# Side-chain substitutions in a nanobody against a Rickettsia regulator

An aspartate near the C terminus of the target, a phage-related transcriptional regulator from Rickettsia, offered the starting nanobody hydrogen bonds through both its carboxylate and its backbone. The site also included a hydrophobic helix face and several loops. All structures were generated by a model, and all effects on binding were predicted from them rather than measured.

Target sequence: MSDKHIIEYQGKPAFVVLPFNEYQELINFKKRHITDEELYLEGIAKNEEYFPEELVQKILSGENPIKVYREYRGLSQEQLATKIGKTKQYISAIEKGSRTGTIDTLKKLSTVLNIDLDML

Starting nanobody: EVQLVESGGGVVQPGRSLRLSCAASGFTLSDYSMHWVRQAPGKGLEWIGWILRSGRIYYNPSLKSLVTISRDDSTNTLYLQMNSLRAEDTAIYYCARVGYSGSGEFRVYWGKGTLVTVSS

Computed backbone of the complex, before any changes:
């Protein structure tokens, strides 16, 4: 079992030795929390909206866009359902294509998912 | 019947420009999200960009400076303008319709593709 080791320099903590997987977890966590800052800076430089190619590829492969954007925003079906005043089963049915959302429901979804309505 | 027919491909010298067309029939282009995608020999699909129903356009950032997507609703035709072509732009270029079918099922319809060869 690997442990954290703190190495001092001139009487102060200077370095820490971590297992590589813990280092990766910290870096991934930091990237998620810095993403808004990165997007802000990119937005200033590009003056446009941006979506990852990975997300577009899922849509092109035929995955339901509500599912794709929900997962991109880190929401469960239940969390999304709660935010729009519906059941988890309702979201599951829309994502499977066994139920068609009303225009009002699609508007709520686009707002919660922070996307343009015509992306759905 | 939904049909997408790409045209305008051919052999072109490096540094030249080329405009591809995607003629749509069986549906109105502005009612759907339309994509341009390419596949170089022996490579996977590379997304170029998409135009939403509203007319808003998103590009793959790596290609943004080289391509322009436009739509002519009077001829029901989607266009891809490519500039400063290079050998690595040699690929089969496809247009794709993304959206819901009349039955409510999310679907992607692909064109047949048009080959662009950039060769000196």
């Amino acid at each position: 079992m690997s442990d954290k080791h703190i190495i001092e320099y001139q009487g102060k903590p200077a370095f820490v030795v971590l297992p590589f997987n813990e280092y990766q977890e910290l870096i991934n966590f930091k990237k998620r929390h810095i993403t808004d800052e990165e997007l802000y800076l990119e937005g200033i430089a590009k003056n446009e909206e941006y979506f990852p190619e990975e997300l577009v590829q899922k849509i092109l492969s035929g995955e339901n866009p509500i599912k794709v954007y929900r997962e991109y925003r880190g929401l469960s079906q239940e969390q999304l359902a709660t935010k729009i005043g519906k059941t988890k089963q309702y979201i599951s049915a829309i994502e499977k294509g066994s139920r068609t959302g009303t225009i009002d429901t699609l508007k709520k979804l686009s707002t919660v998912l922070n996307i343009d309505l015509d992306m759905l | 019947e939904v049909q997408l027919v790409e045209s305008g491909g051919g052999v072109v010298q490096p540094g030249r420009s080329l405009r591809l067309s995607c003629a749509a029939s069986g549906f109105t282009l502005s009612d759907y999200s339309m994509h341009w995608v390419r596949q170089a020999p022996g490579k996977g699909l590379e997304w170029i960009g998409w135009i939403l129903r509203s007319g808003r356009i998103y590009y793959n950032p790596s290609l943004k400076s080289l391509v322009t997507i436009s739509r002519d609703d009077s001829t029901n035709t989607l266009y891809l303008q490519m500039n400063s072509l290079r050998a690595e732009d040699t690929a089969i270029y496809y247009c794709a319709r993304v959206g819901y079918s009349g039955s409510g099922e999310f679907r992607v319809y692909w064109g047949k593709g048009t080959l662009v060869t950039v060769s000196s």

Numbering is sequential along each chain, not by an antibody scheme. Substitutions were made in the binder, always on the best design so far, called the reference.

## 1. Position 103

The first trial changed S to G at position 103, a CDR3 residue with no lasting target contact. The modelled interaction was essentially unchanged. Glycine made no lasting contact either, and the starting design remained the reference.

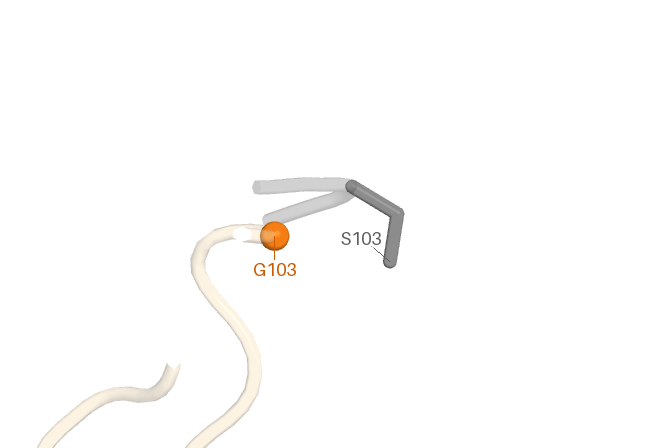
S to G at position 103, with no target residue close enough to draw; close-ups show old side chains in gray, new ones in orange and target residues in blue. These views use one predicted model apiece and draw its polar contacts as dashes; some don't hold up in repeat predictions, and the text doesn't count them.

## 2. Position 58

Y to F at position 58 removed the hydroxyl from a CDR2 ring lying against target E49, F51 and M119. The calculation had no clear preference, so tyrosine stayed. Phenylalanine kept E49 and M119 but lost F51, suggesting that the hydroxyl contributed little.

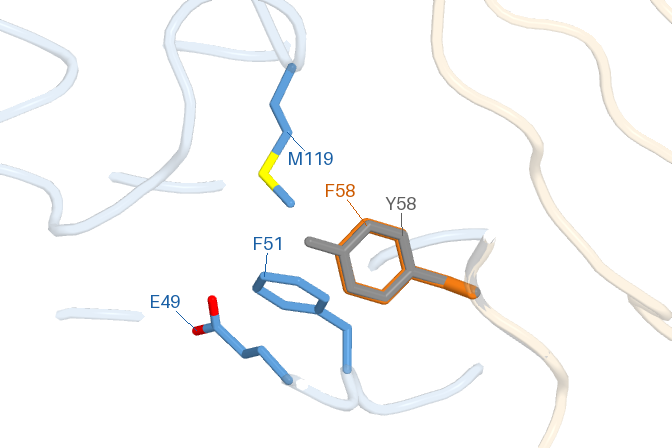
Y to F at position 58 beside target E49, F51 and M119, with the old binder overlaid on the new pose.

## 3. Positions 50, 52 and 106

This trial combined W to Y at position 50, L to H at position 52 and F to Y at position 106. On the target, the tryptophan had touched V56, the leucine D118 and M119, and the phenylalanine I59 and G62 through P65. The combination was disfavored by the calculation and dropped. It could not be placed reliably, and no single substitution could be blamed.

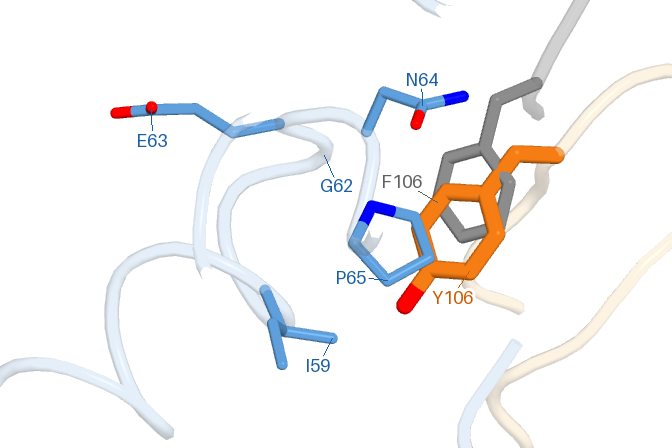
F to Y at position 106, with target I59 and G62 through P65.

## 4. Position 52

L to H at position 52 was next made alone, replacing the CDR2 leucine against target D118 and M119. By the model, this variant was less likely to bind, and leucine was retained. Its pose was uncertain, but a rigid, polar ring plausibly suited the methionine less well. This substitution may account for the loss in trial 3.

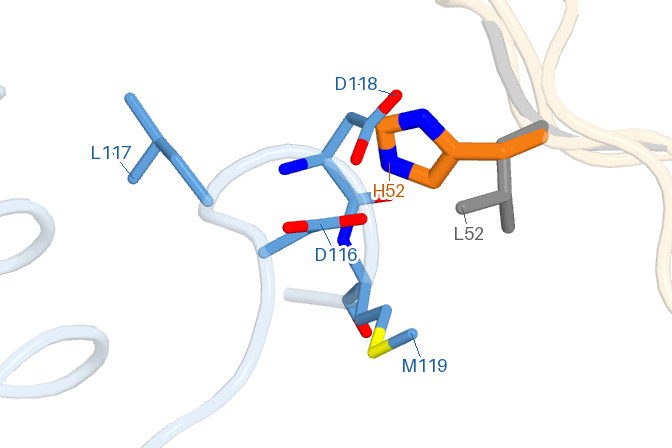
L to H at position 52, overlaid on the earlier pose, with target D116 through M119.

## 5. Position 106

F to T at position 106 removed the CDR3 ring covering target I59 and G62 through P65. The modelled interface was about as good, and the reference stood. Threonine touched G62 and hydrogen-bonded to the backbones of G62 and E63. These bonds, with new framework contacts, may have offset the lost packing.

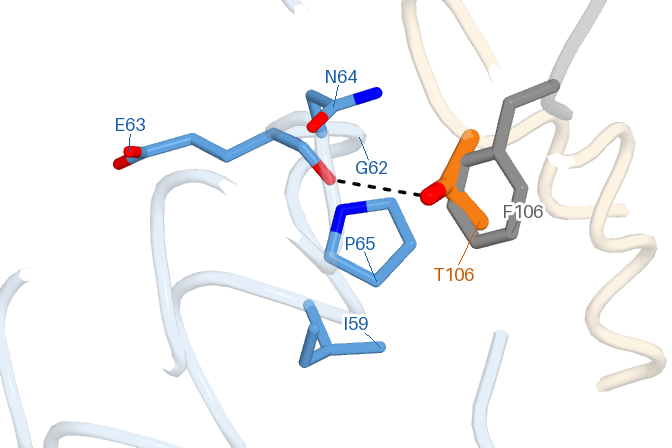
F to T at position 106 near target I59 and G62 through P65, with the old binder overlaid on the new pose.

## 6. Position 53

R to H at position 53 replaced a CDR2 arginine that rested on target D118 and hydrogen-bonded to its backbone. The modelled interaction got weaker, so arginine stayed. No dependable pose emerged; histidine, shorter and mostly neutral, probably could not match arginine's reach or charge beside the aspartate.

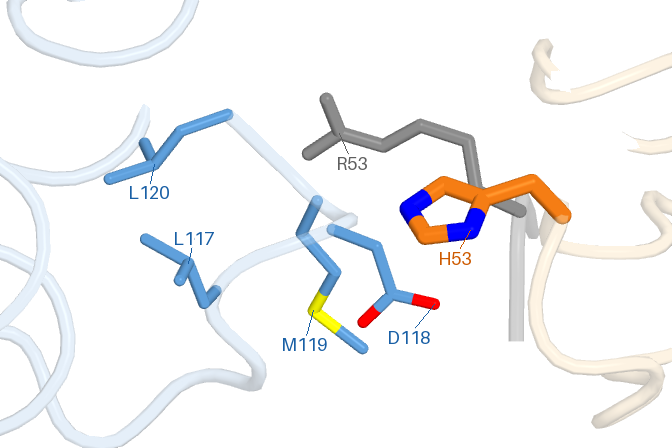
R to H at position 53, with target L117 through L120.

## 7. Position 102

G to S at position 102 added a side chain where CDR3 had no persistent target contact. The calculation favored neither version, and glycine was kept. Serine found no steady partner, while binder L52 lost its contact with target M119 at no evident cost.

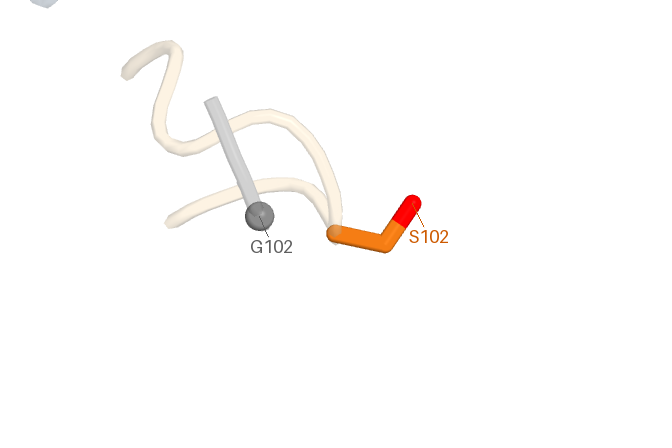
G to S at position 102, with no target residue near enough to show.

## 8. Position 100

Y to F at position 100 altered a CDR3 ring that only grazed target N64, P65, I66 and L120. Predicted binding stayed about level, leaving the reference unchanged. Phenylalanine settled against P65 and L120, suitable nonpolar partners, but the closer packing brought no clear gain.

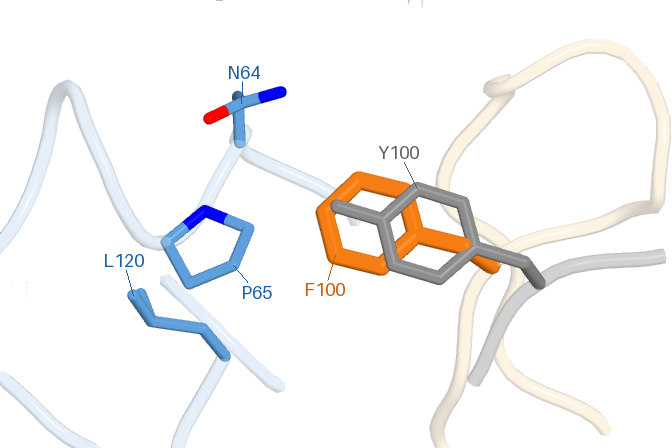
Y to F at position 100 near target N64, P65 and L120, with the old binder overlaid on the new pose.

## 9. Positions 54, 100 and 105

S to R at position 54 was combined with Y to F at position 100 and E to Q at position 105. The serine had hydrogen-bonded to target D118, the tyrosine had skimmed the patch around target P65, and the glutamate had no steady partner. The modelled interface improved, and this variant became the reference.

Arginine kept the backbone bond to D118 and added a salt bridge. Phenylalanine lay against target N64, P65 and L120, and glutamine brushed target K96 and G97. Binder S33 and L52 also gained contacts with target D118 and D116, respectively. Since phenylalanine alone had been neutral, the gain probably required at least one of the other substitutions.

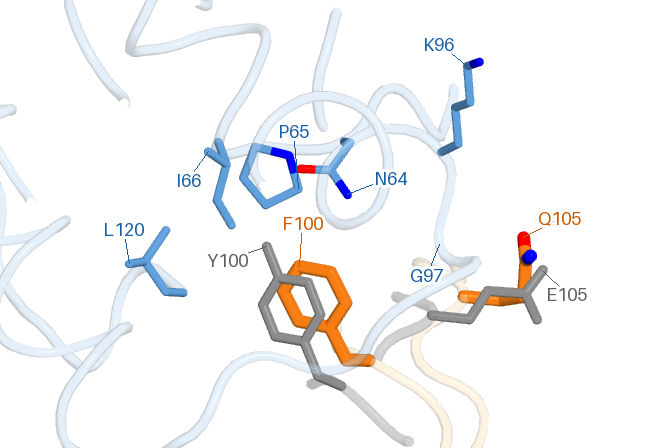
Y to F at position 100 and E to Q at position 105, with target N64 through I66, K96, G97 and L120.

## 10. Position 52

L to M at position 52 replaced the leucine now touching target D116, D118 and M119. The modelled interface deteriorated, and the substitution was discarded. Methionine lost D116, and binder S33 lost its hydrogen bond to the D118 backbone. With histidine also disfavored, leucine's branched shape seemed to matter in addition to its hydrophobicity.

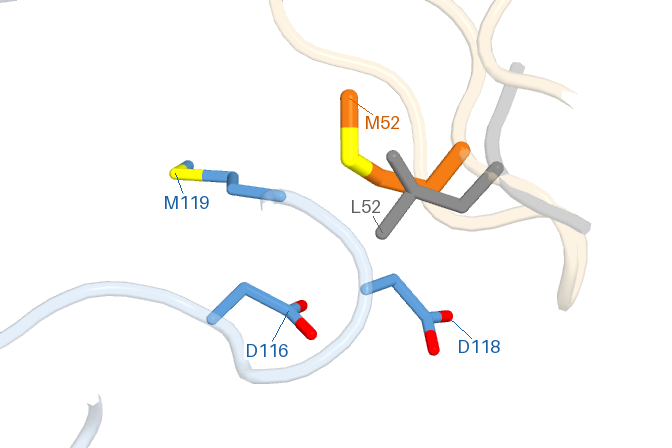
L to M at position 52, with target D116, D118 and M119.

## 11. Positions 28, 106 and 107

This trial joined T to S at position 28, F to Y at position 106 and R to F at position 107. Only the original phenylalanine had steady target contacts, with I59, G62, N64 and P65. By the model, the variant was about as likely to bind, and it was not adopted. Tyrosine kept all but N64, the other new residues stayed unengaged, and gains and losses elsewhere may have cancelled.

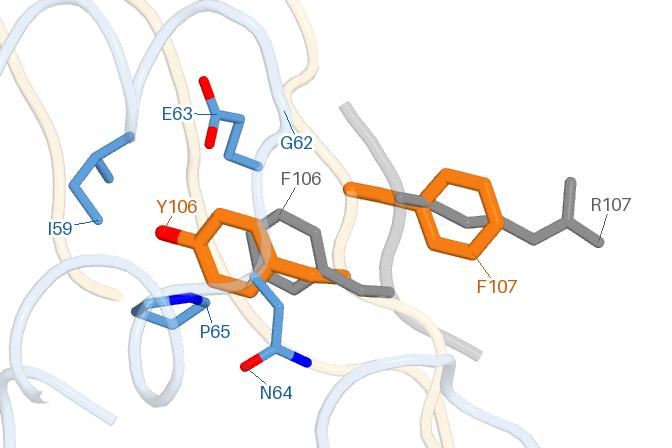
F to Y at position 106 and R to F at position 107, with target I59 and G62 through P65.

## 12. Position 54

R to G at position 54 removed the side chain that lay on target D118 and formed a salt bridge with it. The modelled interaction held about steady, and the reference kept arginine. Glycine preserved only the backbone hydrogen bond, suggesting that the salt bridge was not the main source of the gain in trial 9.

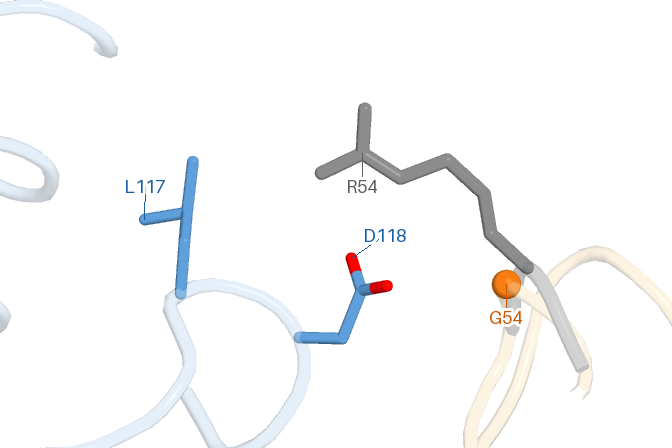
R to G at position 54, with target L117 and D118.

## 13. Position 104

G to E at position 104 replaced a CDR3 glycine in faint contact with target G97 and T100. The calculation disfavored it, and glycine stayed. Glutamate found no stable partner. Despite a new salt bridge elsewhere, several contacts disappeared, including binder R53 with target L120 and binder F100 with target N64. The loop may have needed glycine's small size or flexibility.

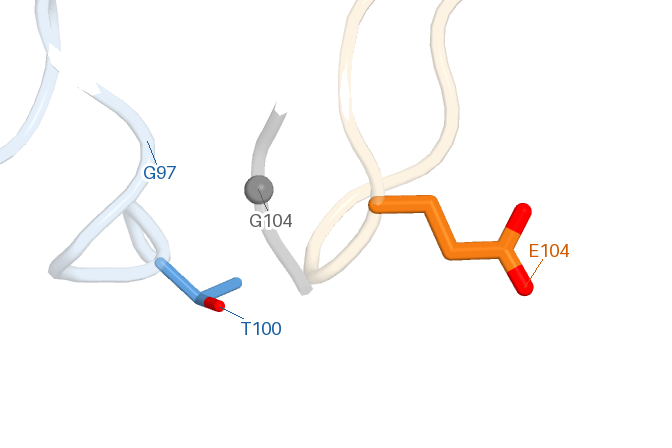
G to E at position 104, with target G97 and T100.

## 14. Positions 50, 56 and 106

W to L at position 50, R to N at position 56 and F to V at position 106 were made together. On the target, the tryptophan had touched M119, the arginine had paired with D116, and the phenylalanine had covered I59, G62, N64 and P65. The modelled interaction got much weaker, and the set was dropped. No trustworthy pose was obtained. Losing the charge opposite D116 was one possible cause, but it was not tested separately.

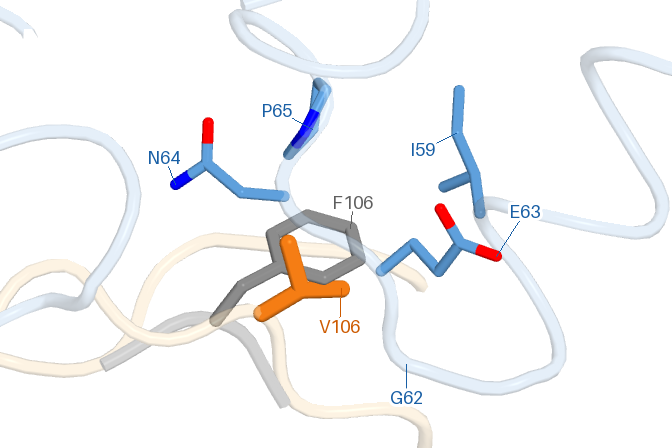
F to V at position 106, with target I59 and G62 through P65.

## 15. Position 50

W to I at position 50 exchanged the CDR2 ring on target M119 for a smaller, branched side chain. The modelled interface improved greatly, giving a new reference. The nanobody shifted, bringing the isoleucine and binder W47 against target F51, while the backbone of binder Y59 bonded to target N47. Some contacts were lost, including the hydrogen bond from binder W47 to target E53. Removing bulk probably allowed a better hydrophobic fit around F51.

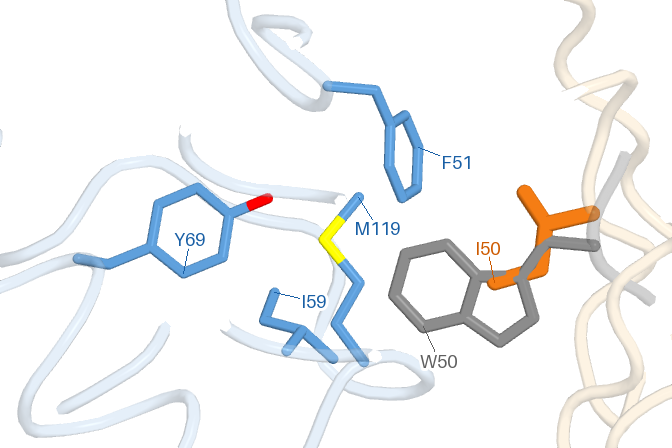
W to I at position 50, with target F51, I59, Y69 and M119.

## 16. Position 100

F to R at position 100 replaced the ring lying on target N64, P65 and L120. By the model, the variant was far less likely to bind, and phenylalanine was retained. The pose moved, and arginine only grazed target T100, L106 and L120. This largely nonpolar patch had accepted either aromatic residue but apparently could not compensate a charge.

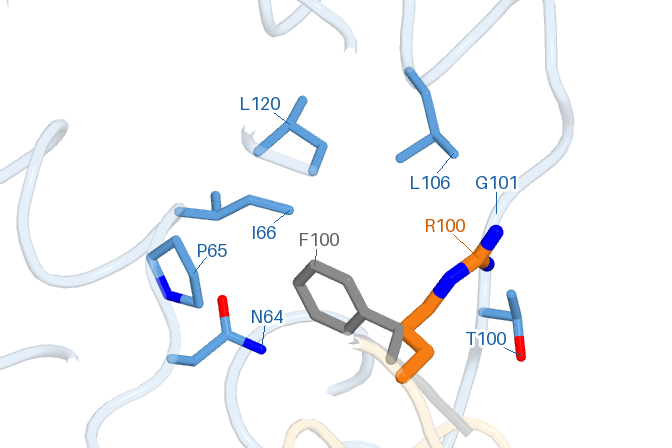
F to R at position 100, with target residues including N64, P65, T100, L106 and L120.

## 17. Position 98

V to T at position 98 swapped a methyl for a hydroxyl in a CDR3 residue that lightly touched target L60. The calculation favored the variant, which became the reference. Threonine only brushed target I59 and L60, while binder S33 and K64 lost contacts with target D118 and Y40, respectively. The contacts did not explain the gain.

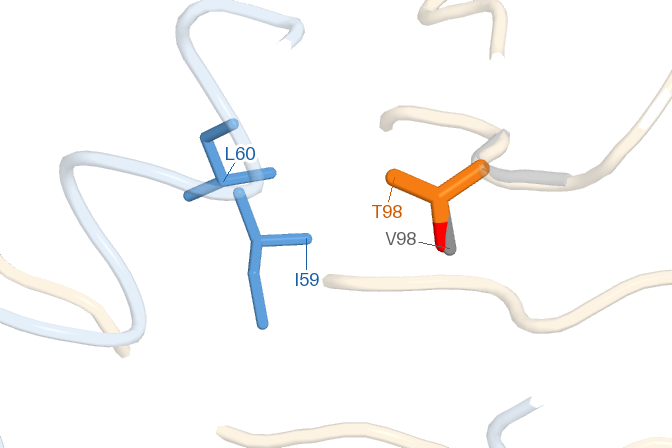
V to T at position 98 near target I59 and L60, with the old binder overlaid on the new pose.

## 18. Position 105

Q to F at position 105 replaced a glutamine that by now rested on target G97 and hydrogen-bonded to the backbones of target K96 and G97. The modelled interface deteriorated sharply, so glutamine stayed. Phenylalanine still touched G97, but the hydrogen bonds were gone and the pose shifted. This exposed backbone seemed to prefer a hydrogen-bond donor, which neither the ring nor the original glutamate side chain supplied.

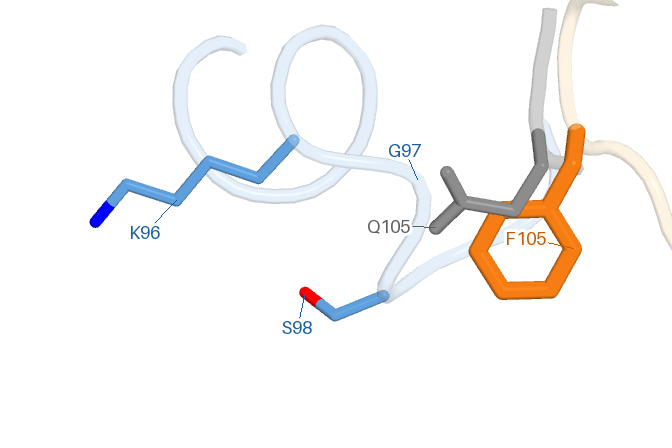
Q to F at position 105, with target K96, G97 and S98.

## The final design and what the predictions favored

The best design was that of trial 17. It carried W to I at position 50, S to R at position 54, V to T at position 98, Y to F at position 100 and E to Q at position 105. Its interface was predicted with confidence, and by the model it was far more likely to bind than the start.

Final nanobody: EVQLVESGGGVVQPGRSLRLSCAASGFTLSDYSMHWVRQAPGKGLEWIGIILRRGRIYYNPSLKSLVTISRDDSTNTLYLQMNSLRAEDTAIYYCARTGFSGSGQFRVYWGKGTLVTVSS

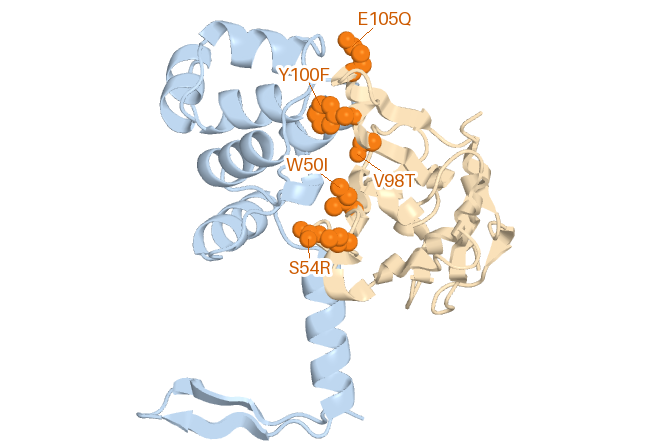
The final complex, with the target in pale blue, the binder in pale orange and the side chains that differ from the start as orange spheres.

The predictions favored hydrophobic packing of the proper size: binder I50, W47 and Y58 around target F51, leucine at position 52 against target M119, and an aromatic ring at position 100 near target P65 and L120. Binder H35, V108 and W110 covered target L60 but were never varied. Threonine was preferred nearby at position 98, for unclear reasons.

At the polar edges, the calculation favored arginine at position 53 beside target D118 and glutamine at position 105 against the backbone of target K96 and G97. Binder R56 paired with target D116, although its contribution was not isolated. Positions 54 and 106 were more forgiving, accepting glycine and threonine, respectively. The predictions argued against bulky tryptophan at position 50, histidine or methionine at 52, histidine at 53, arginine at 100, glutamate in place of glycine at 104, and phenylalanine at 105.